Substitutions in a nanobody modelled against an aphid PRY1-like protein

The target was protein PRY1-like isoform X2 from Macrosiphini, possibly a single domain of it: MALNDLSQNWANELAKRDVASHRPNNAYGENIYTIKSTEQVTELGIKAVNSWYNEIKYFDFQGSNDDMAASTKAFHFTQVIWKDSSELGVGASKSSKSGKLYVVCNYDPHGNIRSQFKDQVLQPSAGVP

The starting binder was a nanobody (VHH): EVQLVESGGGTVQPGGSLRLSCEVSGTSSIILAMGWDRQAPGKQRELVATITSRGKIIYADSVKGRFAISRDKDKNTVYLEMNNLKPEDTAVYYCDVELAGRGYYGREFSWGQGTQVTVSS

Modelled complex:
Amino acid sequence: MALNDLSQNWANELAKRDVASHRPNNAYGENIYTIKSTEQVTELGIKAVNSWYNEIKYFDFQGSNDDMAASTKAFHFTQVIWKDSSELGVGASKSSKSGKLYVVCNYDPHGNIRSQFKDQVLQPSAGVP
Amino acid sequence: EVQLVESGGGTVQPGGSLRLSCEVSGTSSIILAMGWDRQAPGKQRELVATITSRGKIIYADSVKGRFAISRDKDKNTVYLEMNNLKPEDTAVYYCDVELAGRGYYGREFSWGQGTQVTVSS
């Protein structure tokens, strides 16, 4: 699958360089998670998603699109829940230098489009958790 | 340096039509979205329309059914067809573009100098 291959190739590069950095000129949304752990790879996905989703505390659902586009601390969260992002690729790799694990997810279509936050990042309904 | 060249503004009577265009040049970055904002005197800038590289279009409620956004993928050009224009559409219209970032996540936004649209009887 092309998104998985893309994500795995970048995870391998990050592990080789031992630094978290976005893929340059990436047409897809991209979330990167790093952890130094002896845990199983199967548990990394849950930890990554939880870490990204917890950025919800930085996001103001009452803001303008410009306010939302400025809330960069929440961008992993907003990509995770981006309404139109319907395909996901996942890769993971471990650095031989530091032992850090790198998880890379790519989302298609790309989220976090400045003018579309209000339409794409939907607040849970009040009274419906 | 990213450059946006807007054209097509002008003065029309109510009910008239205008077509704005904006060509984006000066970048090798992937264009993620293009769009149009507007700002009337004394008002905040507001979204008019946006189109993503995957063809997702969003319009402001105030222009739905009257305005149509489109792009020419080969020329990195976005268009705004404005029909049934009303006095409240009078504003400076700004083209905008969102580009893929580099390195650590960064948003690369640019917008043009704007083109005036005036609707008056």

The site was formed largely by target loops around Asn25 and from Pro109 to Gln116, with neighbouring helices and strands. Residues are numbered sequentially along each chain. All structures and binding changes were computed, not measured in the lab. Each mutant was built on and compared with the current lead, initially the starting nanobody.

Ser28 to Gly in CDR1, with Ala100 to Arg in CDR3, gave a large predicted loss. Both original residues lay against target Asn25, Ser28 only marginally, and the mutant could not be placed reliably. A looser loop or a crowded arginine could be responsible.

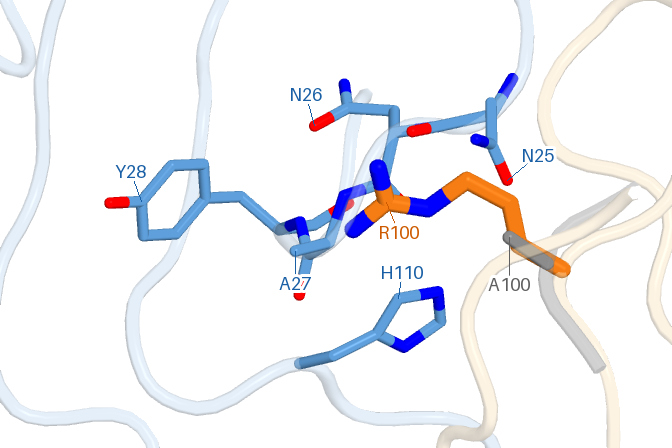
Ala100 to Arg, overlaid on the earlier pose near target Asn25, Asn26 and Ala27, with the old side chain gray, the new one orange and target residues blue. Only one of the repeated predictions is pictured each time, with dashes for its possible hydrogen bonds; the text counts only contacts that most of the models share.

Ala100 to Ile alone was expected to reduce affinity, and again left the binding orientation uncertain. Isoleucine and arginine are both much larger than alanine, which suggests limited room beside target Asn25.

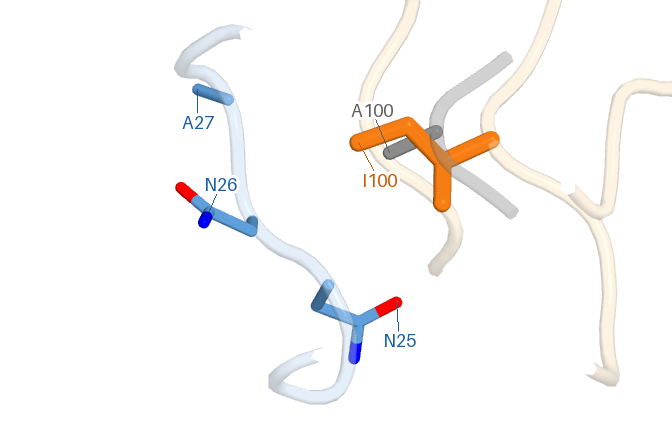
Ala100 to Ile near target Asn25, Asn26 and Ala27.

Leu32 to Ala in CDR1, with Arg107 to Glu in CDR3, made binding far less likely, by the model. Leu32 had rested on target Ala27 and His110, while Arg107 had no consistent partner. With no dependable pose, the smaller side chain and the charge reversal both remained possible causes.

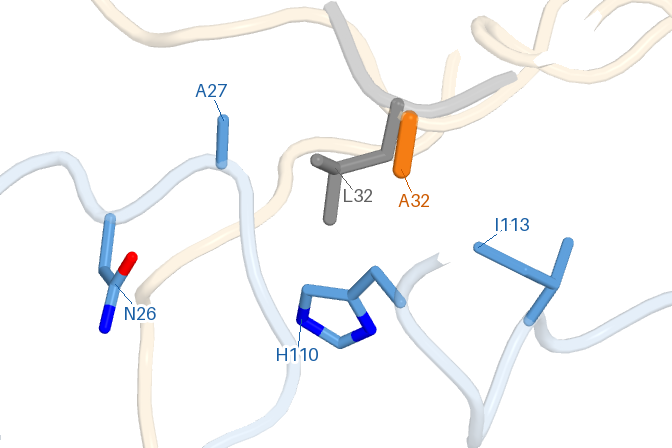
Leu32 to Ala, overlaid on the earlier pose near target Ala27 and His110.

Ser29 to Asn in CDR1 produced a predicted gain. Serine had only grazed target Asn25, whereas the longer amide settled against it, plausibly improving the fit to this polar loop. This mutant became the current lead.

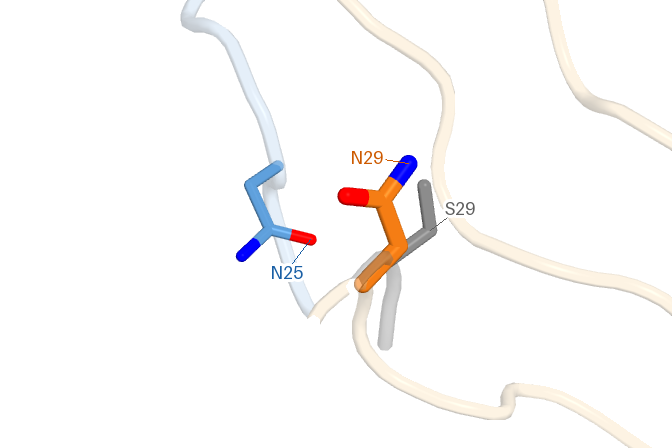
Ser29 to Asn beside target Asn25.

Asn29 to Asp together with Leu32 to Val was expected to reduce affinity sharply. No reliable complex emerged. One substitution put a charge where the amide had met target Asn25, and the other shortened the side chain covering target Ala27 and His110; either could have contributed.

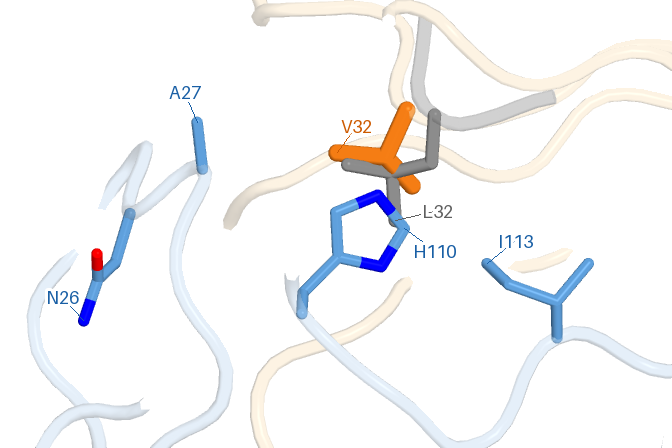
Leu32 to Val near target Ala27 and His110.

Thr52 to Leu and Ser53 to Lys, both in CDR2, brought a large predicted loss. Thr52 had brushed target Ile113 and Gln116, and Ser53 had made no stable contact. The mutant's placement was uncertain, and these sparse contacts did not explain the loss, although both replacements added bulk.

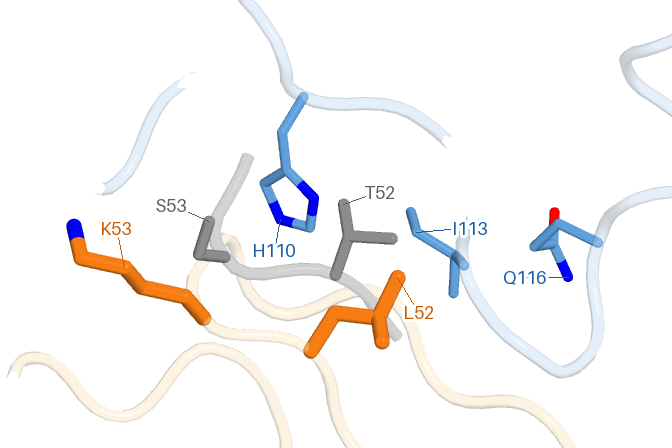
Thr52 to Leu and Ser53 to Lys near target His110, Ile113 and Gln116.

Leu32 to Tyr, with Tyr104 to Pro in CDR3, was expected to enhance affinity. Tyr32 kept the packing on target Ala27 and His110 and added a hydrogen bond to the target Asn26 backbone, which leucine's side chain cannot make. Pro104 lay on target Thr72, where Tyr104 had met target Ala20 and Ser21. Binder Tyr105 gained contact with target Glu30 and binder Lys56 formed a salt bridge with target Asp119, while binder Gly101 lost a backbone hydrogen bond to target Asn25. Neither substitution could be credited alone, and both were carried forward.

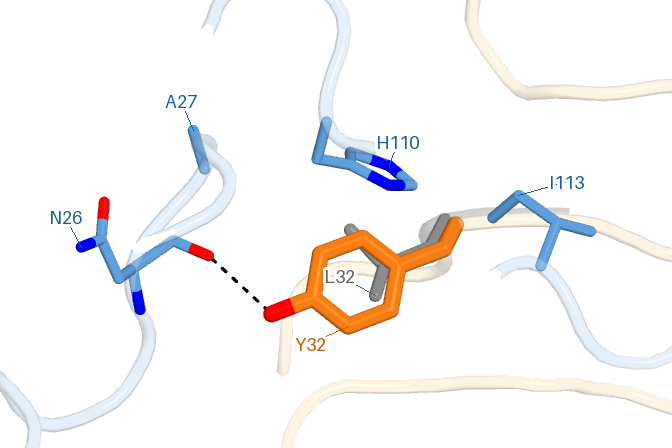
Leu32 to Tyr near target Asn26, Ala27 and His110.

Ile58 to Val in CDR2, with Glu98 to Gln in CDR3, was more likely to bind, by the model. Val58 preserved the contacts with target Gln116 and Asp119. Gln98 gave up packing on target Ile113 and Arg114, but hydrogen-bonded to the backbone of target Asn112 as well as Arg114. An amide can both donate and accept hydrogen bonds, which may suit this exposed backbone. Framework Trp111 also came to rest on target Arg114. The pair, never tested separately, entered the current lead.

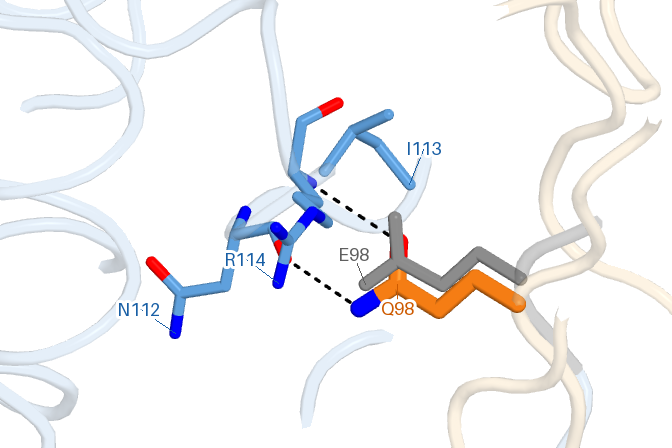
Glu98 to Gln near target Asn112, Ile113 and Arg114.

Ser28 to Thr with Arg107 to Phe gave a predicted loss. Position 28 stayed at the fringe of target Asn25. In the current lead, Arg107 hydrogen-bonded to the backbone of target Gly111 and Asn112; phenylalanine traded these bonds for packing on target Phe75, His110 and Asn112, possibly a poor exchange.

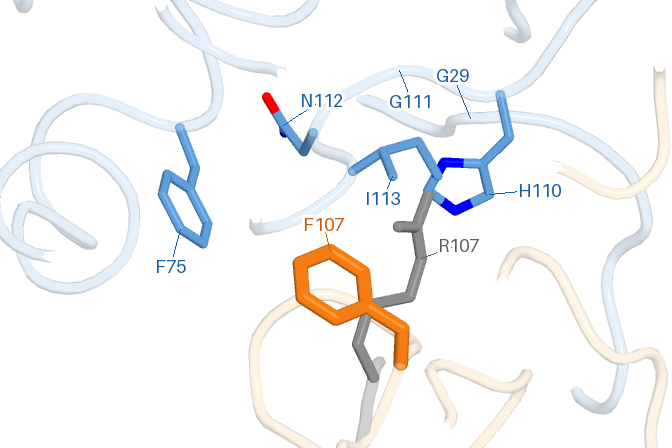
Arg107 to Phe near target Phe75, His110, Gly111 and Asn112.

Tyr105 to Arg in CDR3 was expected to reduce affinity. The tyrosine had nestled among target His22, Glu30, Phe75 and Asn112, hydrogen-bonding to target Asn31 and the Glu30 backbone. Arginine retained only the Phe75 contact, and binder Arg107 lost its bonds to the target backbone. The pocket appeared to prefer a flat ring with a polar tip to a flexible cation.

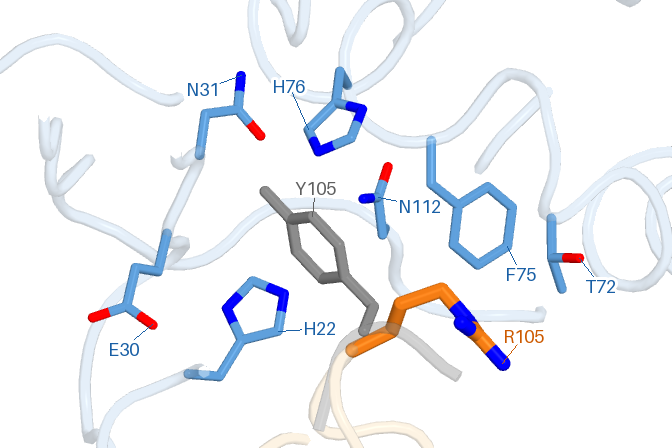
Tyr105 to Arg near target His22, Glu30, Asn31, Phe75 and Asn112.

Ser28 to Thr with Thr52 to Asp left predicted affinity about unchanged. Thr28 made a hydrogen bond to target Asn25 through its backbone. Asp52 exchanged packing on target Ile113 for a hydrogen bond to target Gln116, and binder Ala33 also lost touch with Ile113. Polar gains may have balanced the lost packing, and the current lead was retained.

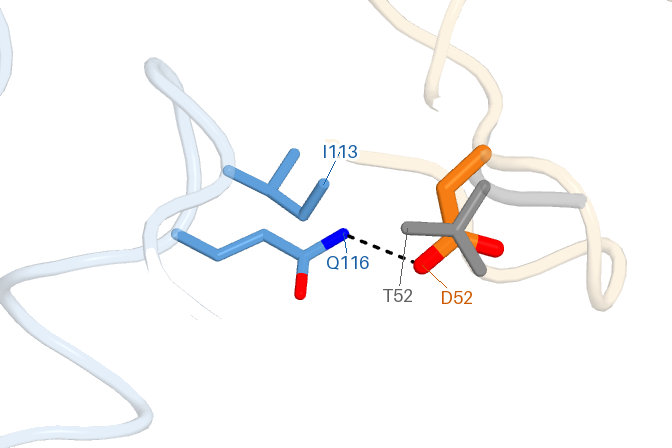
Thr52 to Asp near target Ile113 and Gln116.

Arg107 to Phe on its own was less likely to bind, by the model. The ring again lay on target Phe75, His110 and Asn112 without the backbone bonds, and binder Ser53 lost its hydrogen bond to target His110. This substitution was therefore enough to explain the earlier loss alongside Thr28.

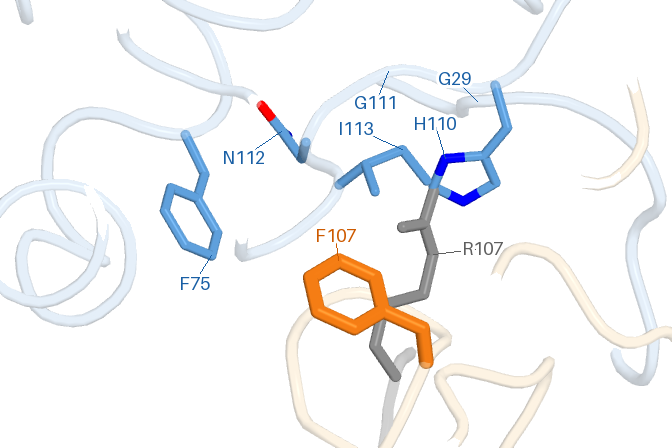
Arg107 to Phe near target Phe75, His110, Gly111 and Asn112.

Arg102 to Ser in CDR3, combined with Arg107 to Phe, resulted in a predicted loss. Neither residue at position 102 engaged the target consistently, and Phe107 behaved as before, making it the likelier cause.

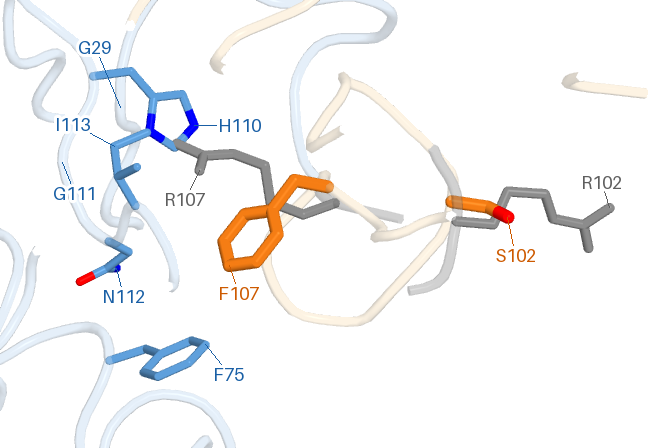
Arg102 to Ser and Arg107 to Phe, shown with target Phe75, His110, Gly111 and Asn112.

Lys56 to Gln in CDR2 was expected to reduce affinity. Lysine had formed a salt bridge with target Asp119 and, through its backbone, a hydrogen bond to target Gln116, though it sat near the like-charged target Lys83. Glutamine offered only a hydrogen bond to target Asp84. The ion pair was apparently worth more than relief of that repulsion.

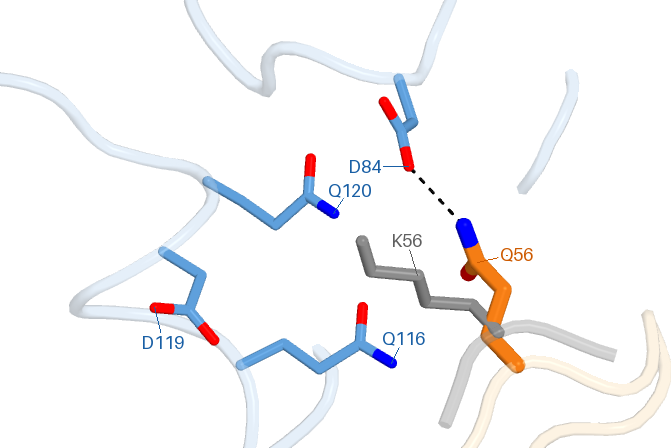
Lys56 to Gln near target Asp84, Gln116 and Asp119.

Thr52 to Asp with Arg107 to Phe made no clear difference to predicted binding. Asp52 again hydrogen-bonded to target Gln116, while Phe107 lay on target Phe75 and Asn112. Because Phe107 alone had been unfavourable, Asp52 may have compensated for it. Neither was carried forward.

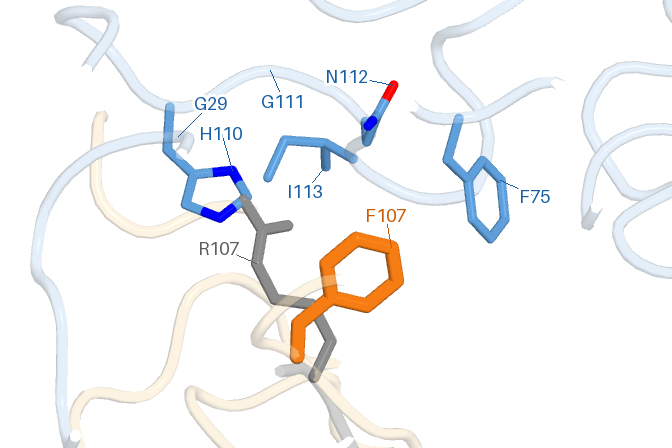
Arg107 to Phe near target Phe75, Gly111 and Asn112.

Thr52 to Asn led to a predicted loss. Asparagine left target Ile113 and only skimmed target Gln116, seemingly giving up threonine's packing without gaining aspartate's hydrogen bond. Binder Ser53 and Arg107 also lost their bonds to target His110 and Gly111, respectively.

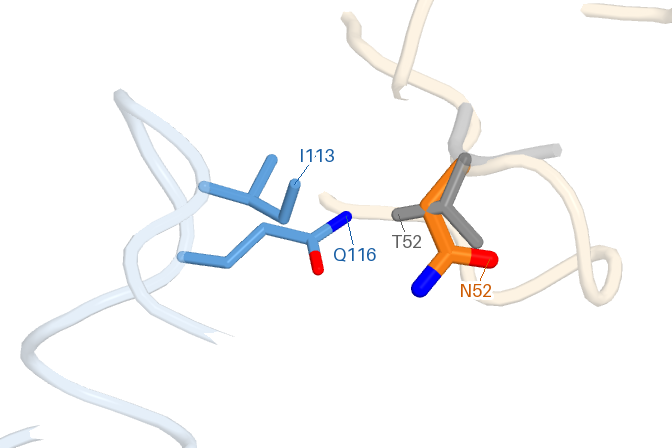
Thr52 to Asn near target Ile113 and Gln116.

The best design carried Ser29 to Asn, Leu32 to Tyr, Ile58 to Val, Glu98 to Gln and Tyr104 to Pro. It showed a large predicted gain over the start, with a moderately confident interface. Its sequence was: EVQLVESGGGTVQPGGSLRLSCEVSGTSNIIYAMGWDRQAPGKQRELVATITSRGKIVYADSVKGRFAISRDKDKNTVYLEMNNLKPEDTAVYYCDVQLAGRGPYGREFSWGQGTQVTVSS

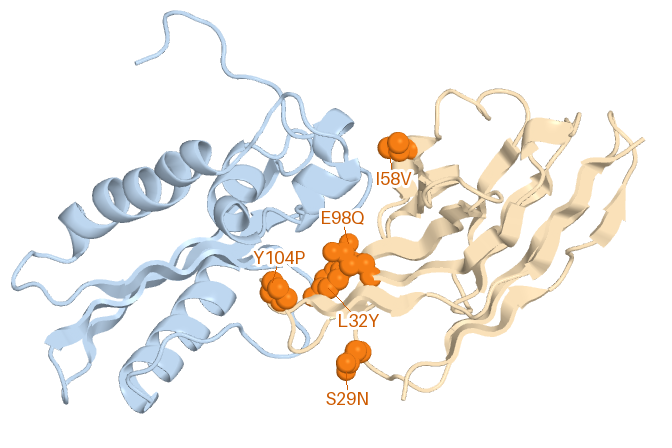
The whole final complex, with the target pale blue, the binder pale orange and the side chains that differ from the start as orange spheres.

Overall, the predictions favoured a binder that combines packing with hydrogen bonds to exposed target backbone. Binder Tyr32 reached target Asn26 and His110, while binder Gln98 and Arg107 bonded to the target loop from Gly111 to Arg114. The best-supported side chain preferences were a donor such as arginine at binder position 107, tyrosine at 105 for the pocket by target Glu30 and Phe75, a positive charge at 56 facing target Asp119, and a small residue at 100 beside target Asn25. Asn29 helped, although its contact did not persist in the final model, and Tyr32, Val58, Gln98 and Pro104 were supported only in pairs. Binder position 52 appeared to need either packing on target Ile113 or a hydrogen bond to target Gln116. The predictions argued against bulk at 100, arginine at 105, phenylalanine alone at 107 and a neutral amide at 52 or 56, and less certainly against shrinking residue 32 or enlarging 52 and 53 together.